Nanobody mutations against a Streptomycetaceae SDR family oxidoreductase

Target sequence, possibly one domain of the oxidoreductase: MSPGASVVLFGGLAKERPYPGSTVVTTFNAGITGLVKTLAVEMAPHRVHALHPGLIGDSPKWRDVPNPPHSAQTPIGRLVTMAEIADATDFLLRNTGINAHDLYIDGGLLAT

Starting nanobody (VHH) sequence: QVQLQESGGGLVQAGGSLRLSCAASGSSISTYDMGWYRQAPGKEREQVAGINSRGRTGYADSVKGRFTISRDNDTVYLQMNSLKPEDTAVYYCAAFPANYDDDDYGEIYWGQGTQVTVSS

Structure prediction before any mutation:
Amino acid sequence: MSPGASVVLFGGLAKERPYPGSTVVTTFNAGITGLVKTLAVEMAPHRVHALHPGLIGDSPKWRDVPNPPHSAQTPIGRLVTMAEIADATDFLLRNTGINAHDLYIDGGLLAT
Amino acid sequence: QVQLQESGGGLVQAGGSLRLSCAASGSSISTYDMGWYRQAPGKEREQVAGINSRGRTGYADSVKGRFTISRDNDTVYLQMNSLKPEDTAVYYCAAFPANYDDDDYGEIYWGQGTQVTVSS
Repeated sequence: MSPGASVVLFGGLAKERPYPGSTVVTTFNAGITGLVKTLAVEMAPHRVHALHPGLIGDSPKWRDVPNPPHSAQTPIGRLVTMAEIADATDFLLRNTGINAHDLYIDGGLLAT
Repeated sequence: QVQLQESGGGLVQAGGSLRLSCAASGSSISTYDMGWYRQAPGKEREQVAGINSRGRTGYADSVKGRFTISRDNDTVYLQMNSLKPEDTAVYYCAAFPANYDDDDYGEIYWGQGTQVTVSS
């Protein structure tokens, strides 16, 4: 890895909001939190983070579905965007005071 | 795999009522968020009503107070009262995966649609 490089690992919400068939995804999402902590110690001074996006409204799957039920369940009233995910990723990579953090970008869904 | 089949459409005079049903087969939809959508000729598909797995509902402004969505096991209903000619459309049932992350296994399932025609 380049000197000063940091890593963002992508997880998800299944460890907090499981669903039928999510056994593997739930396990993987929960494992990311432990992995980030271990890697942050082992790869020091490189930083390691997790990003946990909710549903992405402008993704190919969702962009042609007007006002899906998931939007109403999200406190901000909509799904998150690819741009918002990219911005959060860039923040974690550039902000050198953050390390070993699980950042959720879900419009507040998990607070409900 | 989930398969959705709508029924209950037809021709009705303005002011009348219809009850649409959406039957699911293949896999249970009890944990899915469900919705009714409609598409009139020359218009884009629009949401009519939604109901989450815990029973919370939402409606388009154009149908609030006239339409009621409900669910019972693997069937979703749309009660349509005080129908207007502008409610004429093909009505589609949709099942949205329960997952709130962007994984490859969460498919959106659509029914084939049922025609509702409201005459003046």

The site consists mostly of target loops, spanning Gly11 to Gly21 and Gly54 to His70, bordered by strand residues Phe10 and Pro53 and helix residues Val25, Phe28, Asn29 and Leu109. Numbering is sequential along each chain, with no antibody scheme applied. All structures and binding effects here are model predictions, and experiments could show otherwise. Mutations are always in the nanobody, and each variant is built on and compared with the working design, the best so far. Initially this is the starting nanobody, which has no reliable pose on the target.

Variant p.Tyr100Met/p.Ile108Val replaces a CDR3 aromatic ring with a flexible chain and shortens another CDR3 side chain. Neither original residue has known contacts. Our calculations indicate that the pair disfavors complex formation. The pose remains uncertain, so there is no structural explanation.

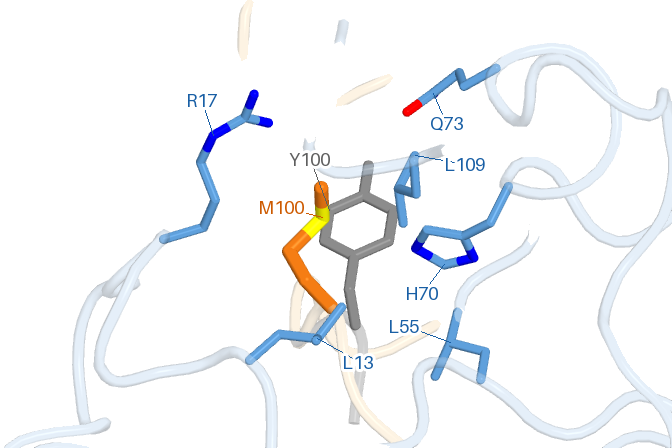
Nanobody p.Tyr100Met with target Leu13, Arg17, Leu55 and His70, showing the old side chain in gray, the new one in orange and target residues in blue. These views use one predicted model apiece and draw its polar contacts as dashes; the text goes by what most predictions agree on, which may be fewer bonds.

Variant p.Tyr100Asp/p.Asp101Asn removes the same ring and shifts a negative charge one place along CDR3, again with no contacts to go on. Upon these mutations, the complex is predicted to form less readily. No dependable binding geometry emerges.

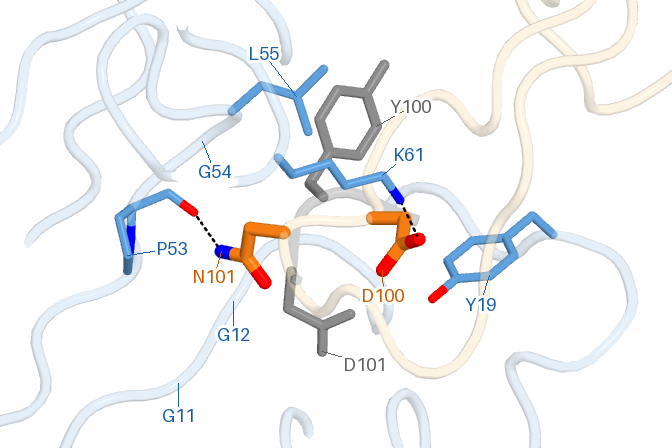
Mutations p.Tyr100Asp/p.Asp101Asn with target Gly11, Tyr19, Leu55 and Lys61, the old nanobody laid onto the new pose.

Variant p.Asp33Ser/p.Asp101Phe removes an acid from CDR1 and exchanges one in CDR3 for an aromatic ring. Neither aspartate has an established partner. Under this pair, modelled binding is worse, and the nanobody still cannot be placed with confidence.

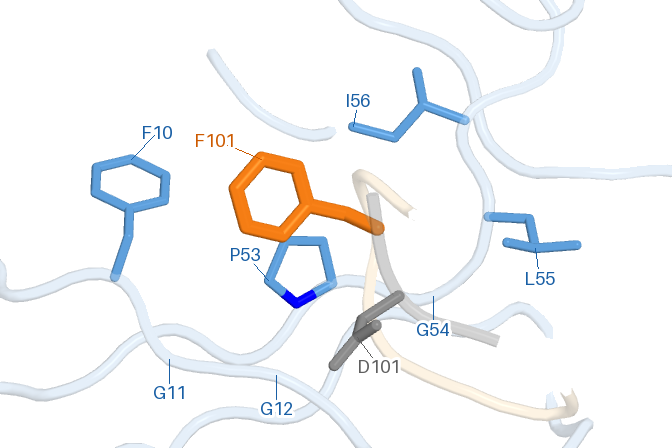
Mutation p.Asp101Phe with target Phe10, Gly11, Pro53 and Leu55.

Variant p.Asp102Ile/p.Gly106Gln makes one CDR3 position hydrophobic and gives a flexible glycine a polar side chain. What the old residues touch is unknown. The computed verdict is detrimental. With the pose unresolved, the loss cannot be traced to either mutation.

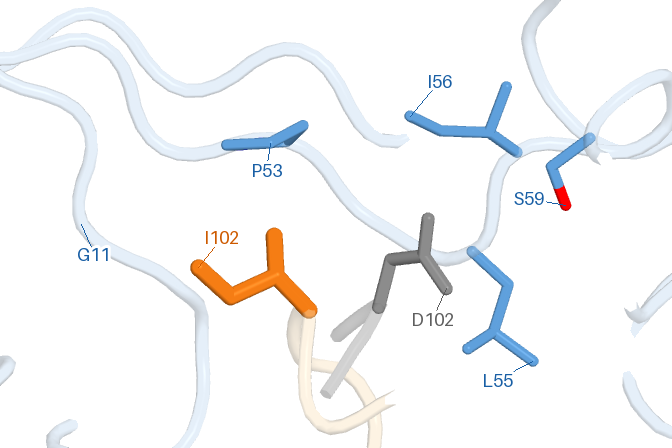
Mutation p.Asp102Ile with target Pro53, Leu55, Ile56 and Ser59.

Variant p.Phe96Asn/p.Asp102Leu trades a ring near the start of CDR3 for an amide, and an acid for leucine, both at positions without defined contacts. Our calculations indicate that this disfavors complex formation. The model again offers no trustworthy interface.

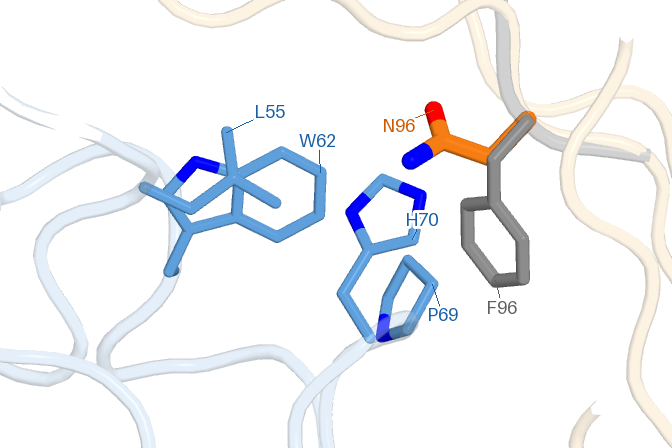
Mutation p.Phe96Asn with target Leu55, Trp62, Pro69 and His70, the old nanobody laid onto the new pose.

Variant p.Asp33Phe/p.Pro97Tyr puts aromatic rings into CDR1 and CDR3, replacing residues whose partners are undetermined. With these mutations, the complex is expected to form less readily. Removing proline could loosen CDR3, but there is no firm pose against which to check that idea.

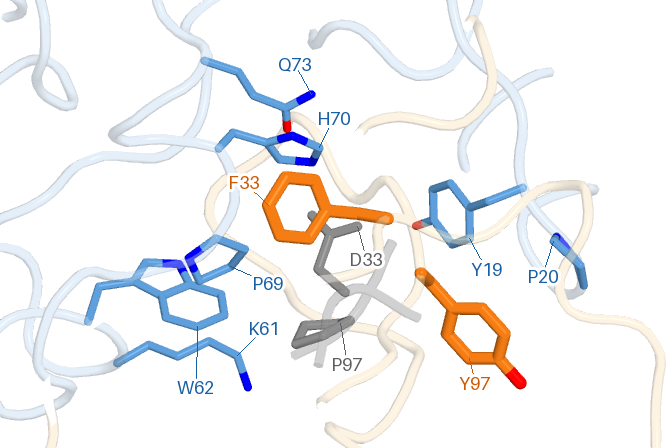
Mutations p.Asp33Phe/p.Pro97Tyr with target Tyr19, Trp62, Pro69 and His70.

Variant p.Asp102Arg reverses one charge in the acidic run of CDR3, where the aspartate has no assigned contacts. Under this mutation, predicted binding is worse. The pose stays uncertain, although the result suggests that simply making the loop less negative is not enough.

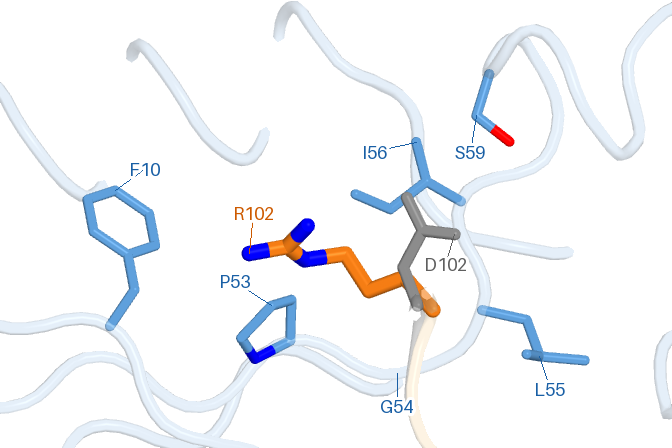
Mutation p.Asp102Arg with target Phe10, Leu55, Ile56 and Ser59.

Variant p.Tyr100Phe/p.Asp102Ile removes a hydroxyl and a carboxylate from CDR3, neither with a known partner. The model judges it detrimental and finds no convincing pose. Neither isoleucine, leucine nor arginine at 102 has been part of an improvement, and the starting nanobody remains the working design.

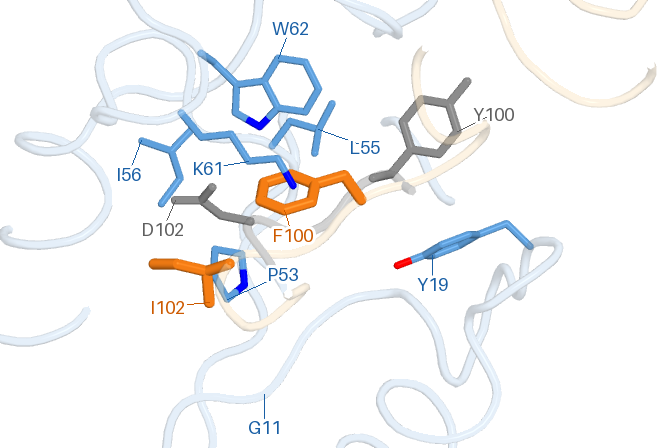
Mutations p.Tyr100Phe/p.Asp102Ile with target Tyr19, Leu55, Ile56 and Trp62.

Variant p.Asp103Tyr/p.Gly106Lys replaces another CDR3 acid with an aromatic residue and a glycine with a basic one, again without prior contacts. Our calculations indicate that the pair favors complex formation, and a credible pose appears. Tyr103 rests against target Gly11, while the backbone of Lys106 hydrogen-bonds to target Lys61. Glycine has no side chain, so it plausibly leaves room for a ring to lie against the target's main chain. The contact at 106 does not involve the new charge, and the two contributions cannot be separated. Both mutations enter the working design.

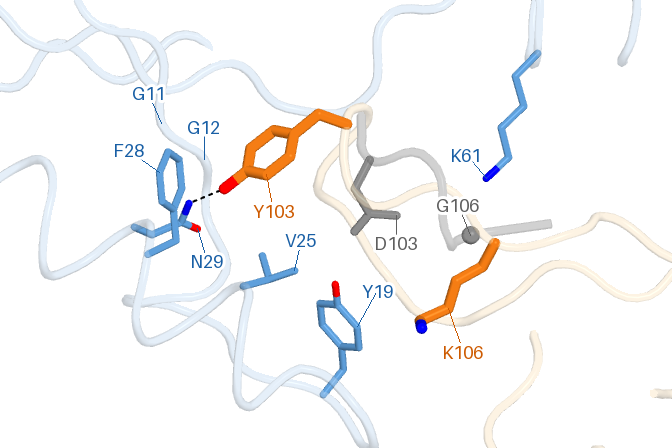
Mutations p.Asp103Tyr/p.Gly106Lys with target Gly11, Phe28, Asn29 and Lys61.

Variant p.Asp33Phe/p.Tyr100Leu alters two residues that now have partners. Asp33 touches target Pro69 and His70 and hydrogen-bonds to the histidine, while Tyr100 touches target His70 and Leu109 and hydrogen-bonds to Gln73. Upon these mutations, the complex is predicted to form more readily. Phe33 lies against target Pro69 and Gln73, and Leu100 reaches target Leu13, Arg17, Tyr19 and Leu109. Both old hydrogen bonds disappear, as does one from framework Gln47 to the backbone of target Asn67, so better nonpolar packing probably outweighs them. Phe33 earlier belonged to an unfavorable pair, a reminder that context matters. Both mutations are kept.

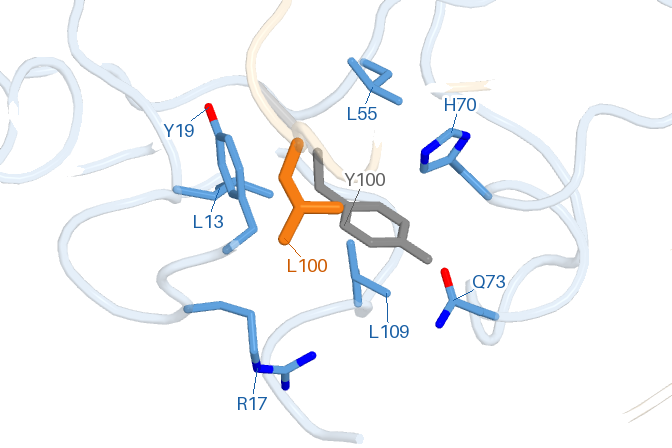
Mutation p.Tyr100Leu with target Leu13, Arg17, Tyr19 and Leu109.

Variant p.Asn99Asp/p.Ile108Thr changes CDR3 residues that sit against target Tyr19 (Asn99) and target Lys61 and Trp62 (Ile108). Under this pair, modelled binding is worse, and the pose is no longer reliable. A new charge beside the tyrosine ring or reduced packing on the tryptophan could be responsible, but neither is tested alone.

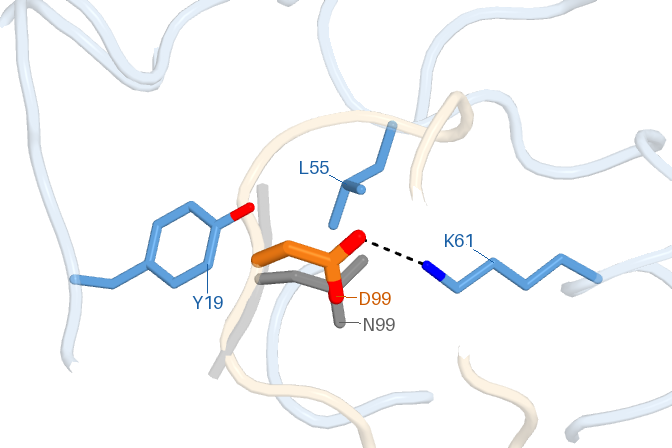
Mutation p.Asn99Asp with target Tyr19, Leu55 and Lys61.

Variant p.Asn99Ile/p.Asp101Gly revisits Asn99, beside target Tyr19, and strips the side chain from Asp101, which touches target Gly12 and Val25 and hydrogen-bonds to the backbone of Leu13 and Ala14. The computed effect is inconsequential. Ile99 extends its packing to target Leu55 and Trp62, whereas Gly101 only grazes Leu55. The backbone of nanobody Asp104 gains a hydrogen bond to target Lys61, but nanobody Leu100, Tyr103 and Asp104 lose contact with target Leu109, Val25 and Tyr19, respectively. Gains and losses may cancel, and the working design is unchanged.

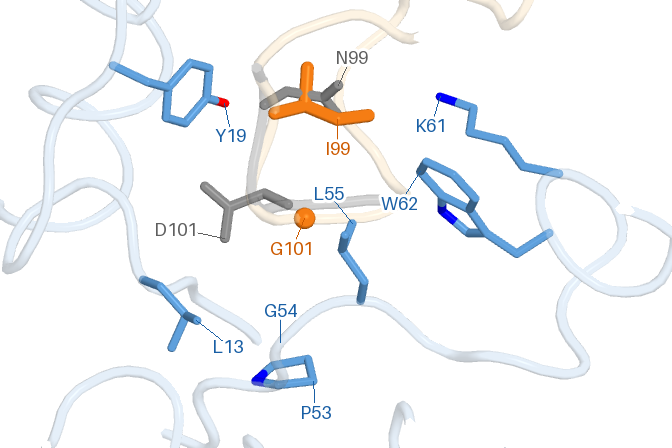
Mutations p.Asn99Ile/p.Asp101Gly with target Leu13, Tyr19, Leu55 and Trp62.

Variant p.Ala98Ser/p.Asp102Met changes Ala98, which only brushes target Tyr19, Pro20 and His70, and Asp102, which lies against target Leu55 and Ile56 and hydrogen-bonds to Trp62 and the Ile56 backbone. Our calculations indicate that the pair disfavors complex formation. Ser98 stays marginal, and Met102 turns to target Phe10 and Pro53. Nanobody Asp101 and Tyr103 gain hydrogen bonds to target Asn29 and the Phe10 backbone, respectively, but Tyr103 and Asp104 leave target Val25. The likeliest cost is that methionine cannot replace the hydrogen bonds of the carboxylate. The pair is dropped.

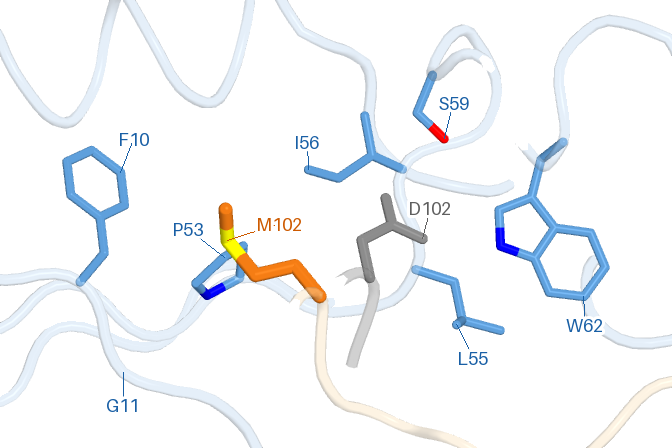
Mutation p.Asp102Met with target Phe10, Pro53, Ile56 and Trp62.

Variant p.Phe96Leu/p.Asn99Tyr shrinks Phe96, which nestles among target Trp62, Val65 and Pro69, and enlarges Asn99 next to target Tyr19. With these mutations, the complex is expected to form about as readily. Leu96 keeps the same partners, suggesting that this patch needs hydrophobic bulk more than an aromatic ring. Tyr99 stays on target Tyr19 and adds a hydrogen bond from its backbone to target His70, while nanobody Asp104 loses its Tyr19 contact. Neither mutation is carried forward.

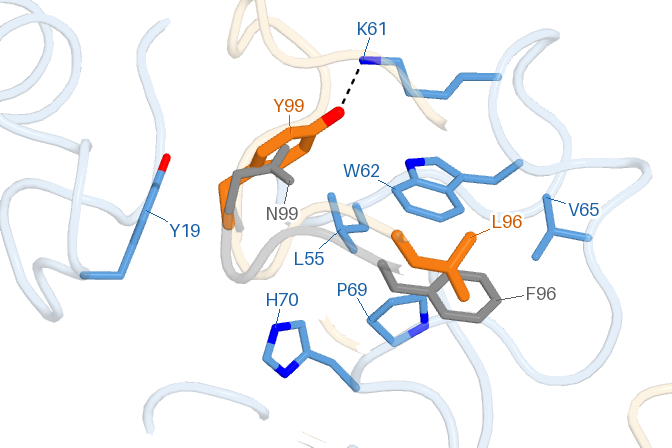
Mutations p.Phe96Leu/p.Asn99Tyr with target Tyr19, Trp62, Val65 and Pro69.

Variant p.Asp101Val/p.Asp102Glu changes two adjacent acids. Asp101 hydrogen-bonds to the backbone of target Leu13 and Ala14, and Asp102 to target Trp62 and the Ile56 backbone. Under this pair, predicted binding is far better. Val101 packs among target Ala14, Tyr19 and Val25, while Glu102 keeps both of the aspartate's hydrogen bonds and adds one to target Ser59. Nanobody Tyr103 gains a hydrogen bond to the target Gly11 backbone but leaves Val25, and Leu100 leaves target Leu13 and Leu109. Valine probably suits its nonpolar neighbors without the cost of burying a charge, and the longer glutamate may reach its partners more easily. Their shares of the gain are unknown, and both join the working design.

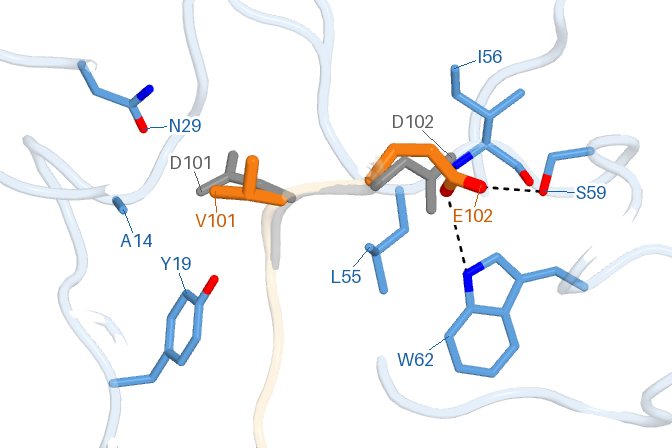
Mutations p.Asp101Val/p.Asp102Glu with target Ala14, Tyr19, Ile56, Ser59 and Trp62.

Variant p.Asn99Met/p.Ile108Pro replaces Asn99, which now both touches and hydrogen-bonds to target Tyr19, and Ile108, which rests on target Lys61 and Trp62. The computed verdict is detrimental. Met99 moves to target Leu55 and Trp62, its backbone bonding to His70, and Pro108 makes no lasting contact. Nanobody Thr31 loses target Pro20 and Tyr37 loses target Pro66, although Phe33 and Gln47 pick up packing along the target's Val65 to Pro68 stretch. Proline may distort the end of CDR3 and shift the interface, but the lost Tyr19 contact could also matter. The working design stands.

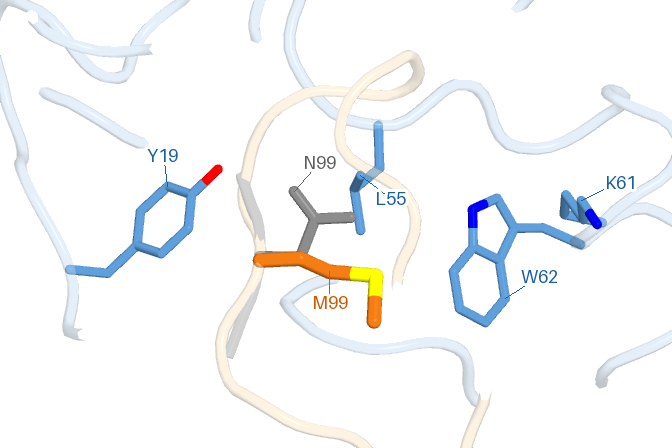
Mutation p.Asn99Met with target Tyr19, Leu55, Lys61 and Trp62.

Variant p.Tyr103Phe/p.Asp104Asn removes a hydroxyl and a charge with little change in shape. Tyr103 packs against target Gly11 and Phe28 and hydrogen-bonds to Asn29 and the Gly11 backbone, while Asp104 touches target Val25 and hydrogen-bonds to Tyr19. Our calculations indicate that the pair strongly disfavors complex formation, and confidence in the pose is lost. Phenylalanine has no hydroxyl to bond with, and an amide is a weaker acceptor than a carboxylate, so one or both polar groups probably anchor the loop. The pair is discarded.

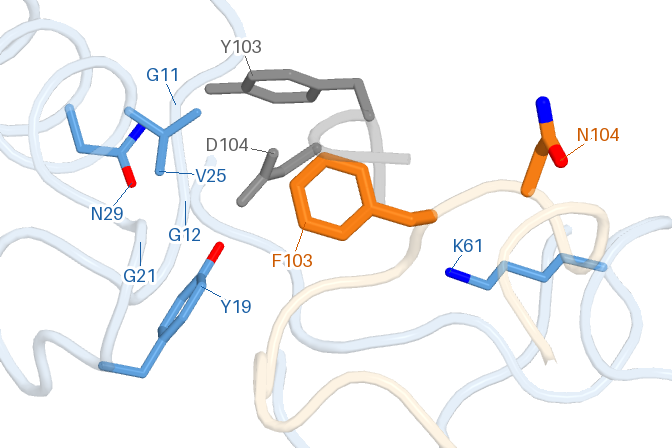
Mutations p.Tyr103Phe/p.Asp104Asn with target Gly11, Tyr19, Val25 and Asn29, the variant laid onto the earlier design's pose.

Variant p.Ile108Asn puts an amide in place of the hydrophobic side chain lying on target Lys61 and Trp62. Upon this mutation, the complex is predicted to form more readily. Asn108 keeps both contacts and adds a hydrogen bond to the Lys61 backbone. Nanobody Glu102 and Asp104 also gain packing on target Leu55 and Tyr19, respectively. The benefit belongs to this one mutation, probably because the amide reaches a backbone group that the valine, threonine and proline of earlier pairs are less suited to engage. It is kept.

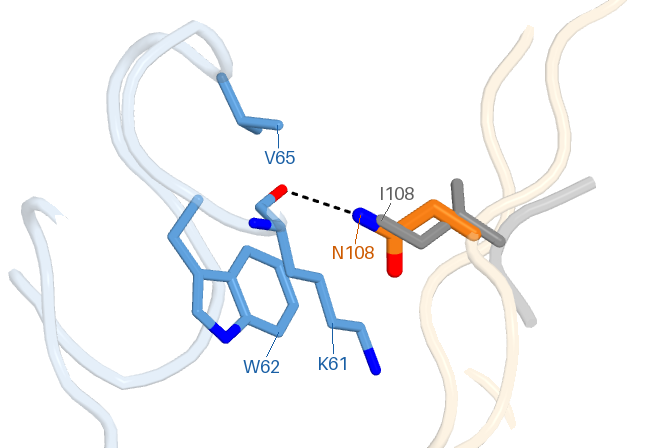
Mutation p.Ile108Asn with target Lys61, Trp62 and Val65.

The best design overall carries p.Asp33Phe/p.Tyr100Leu/p.Asp101Val/p.Asp102Glu/p.Asp103Tyr/p.Gly106Lys/p.Ile108Asn. It has a confidently modelled interface and is predicted to bind far better than the starting nanobody.

Final sequence: QVQLQESGGGLVQAGGSLRLSCAASGSSISTYFMGWYRQAPGKEREQVAGINSRGRTGYADSVKGRFTISRDNDTVYLQMNSLKPEDTAVYYCAAFPANLVEYDYKENYWGQGTQVTVSS

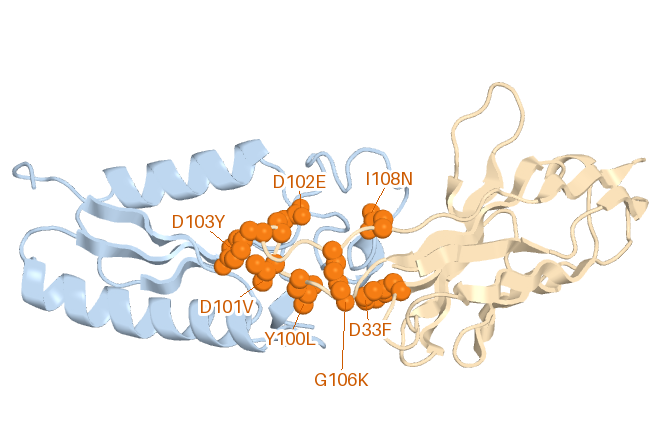
The whole final complex, with the target in pale blue, the nanobody in pale orange and side chains that differ from the start as orange spheres.

Against this target, the predictions favor a CDR3 that combines nonpolar packing with well-placed hydrogen bonds. On the nonpolar side, they favor phenylalanine or leucine at nanobody position 96 against target Trp62, Val65 and Pro69, leucine at 100 among target Arg17, Tyr19, Leu55 and His70, and valine at 101 among target Gly12, Ala14, Tyr19 and Val25. CDR1 adds Phe33 against target Pro69 and His70 and Thr31 against Pro20, while framework Tyr37 and Gln47 hydrogen-bond to the target Pro66 backbone and Asn67, respectively.

On the polar side, they favor glutamate at 102 for the target Ile56 backbone, though its bonds to Ser59 and Trp62 do not persist in the final model. They also favor tyrosine at 103 for target Gly11 and Asn29, aspartate at 104 for target Tyr19, and asparagine at 108 for the target Lys61 backbone, with nanobody Tyr105 and the Lys106 backbone also holding Lys61. Position 99 appears to tolerate isoleucine or tyrosine, with no net gain in the pairs tried.

The predictions argue against hydrophobic or basic residues at 102, against Asp99 with Thr108 or Met99 with Pro108, and most strongly against removing the Tyr103 hydroxyl and Asp104 charge together. Most of this evidence comes from paired mutations, so it is firmer for the combinations than for any one residue.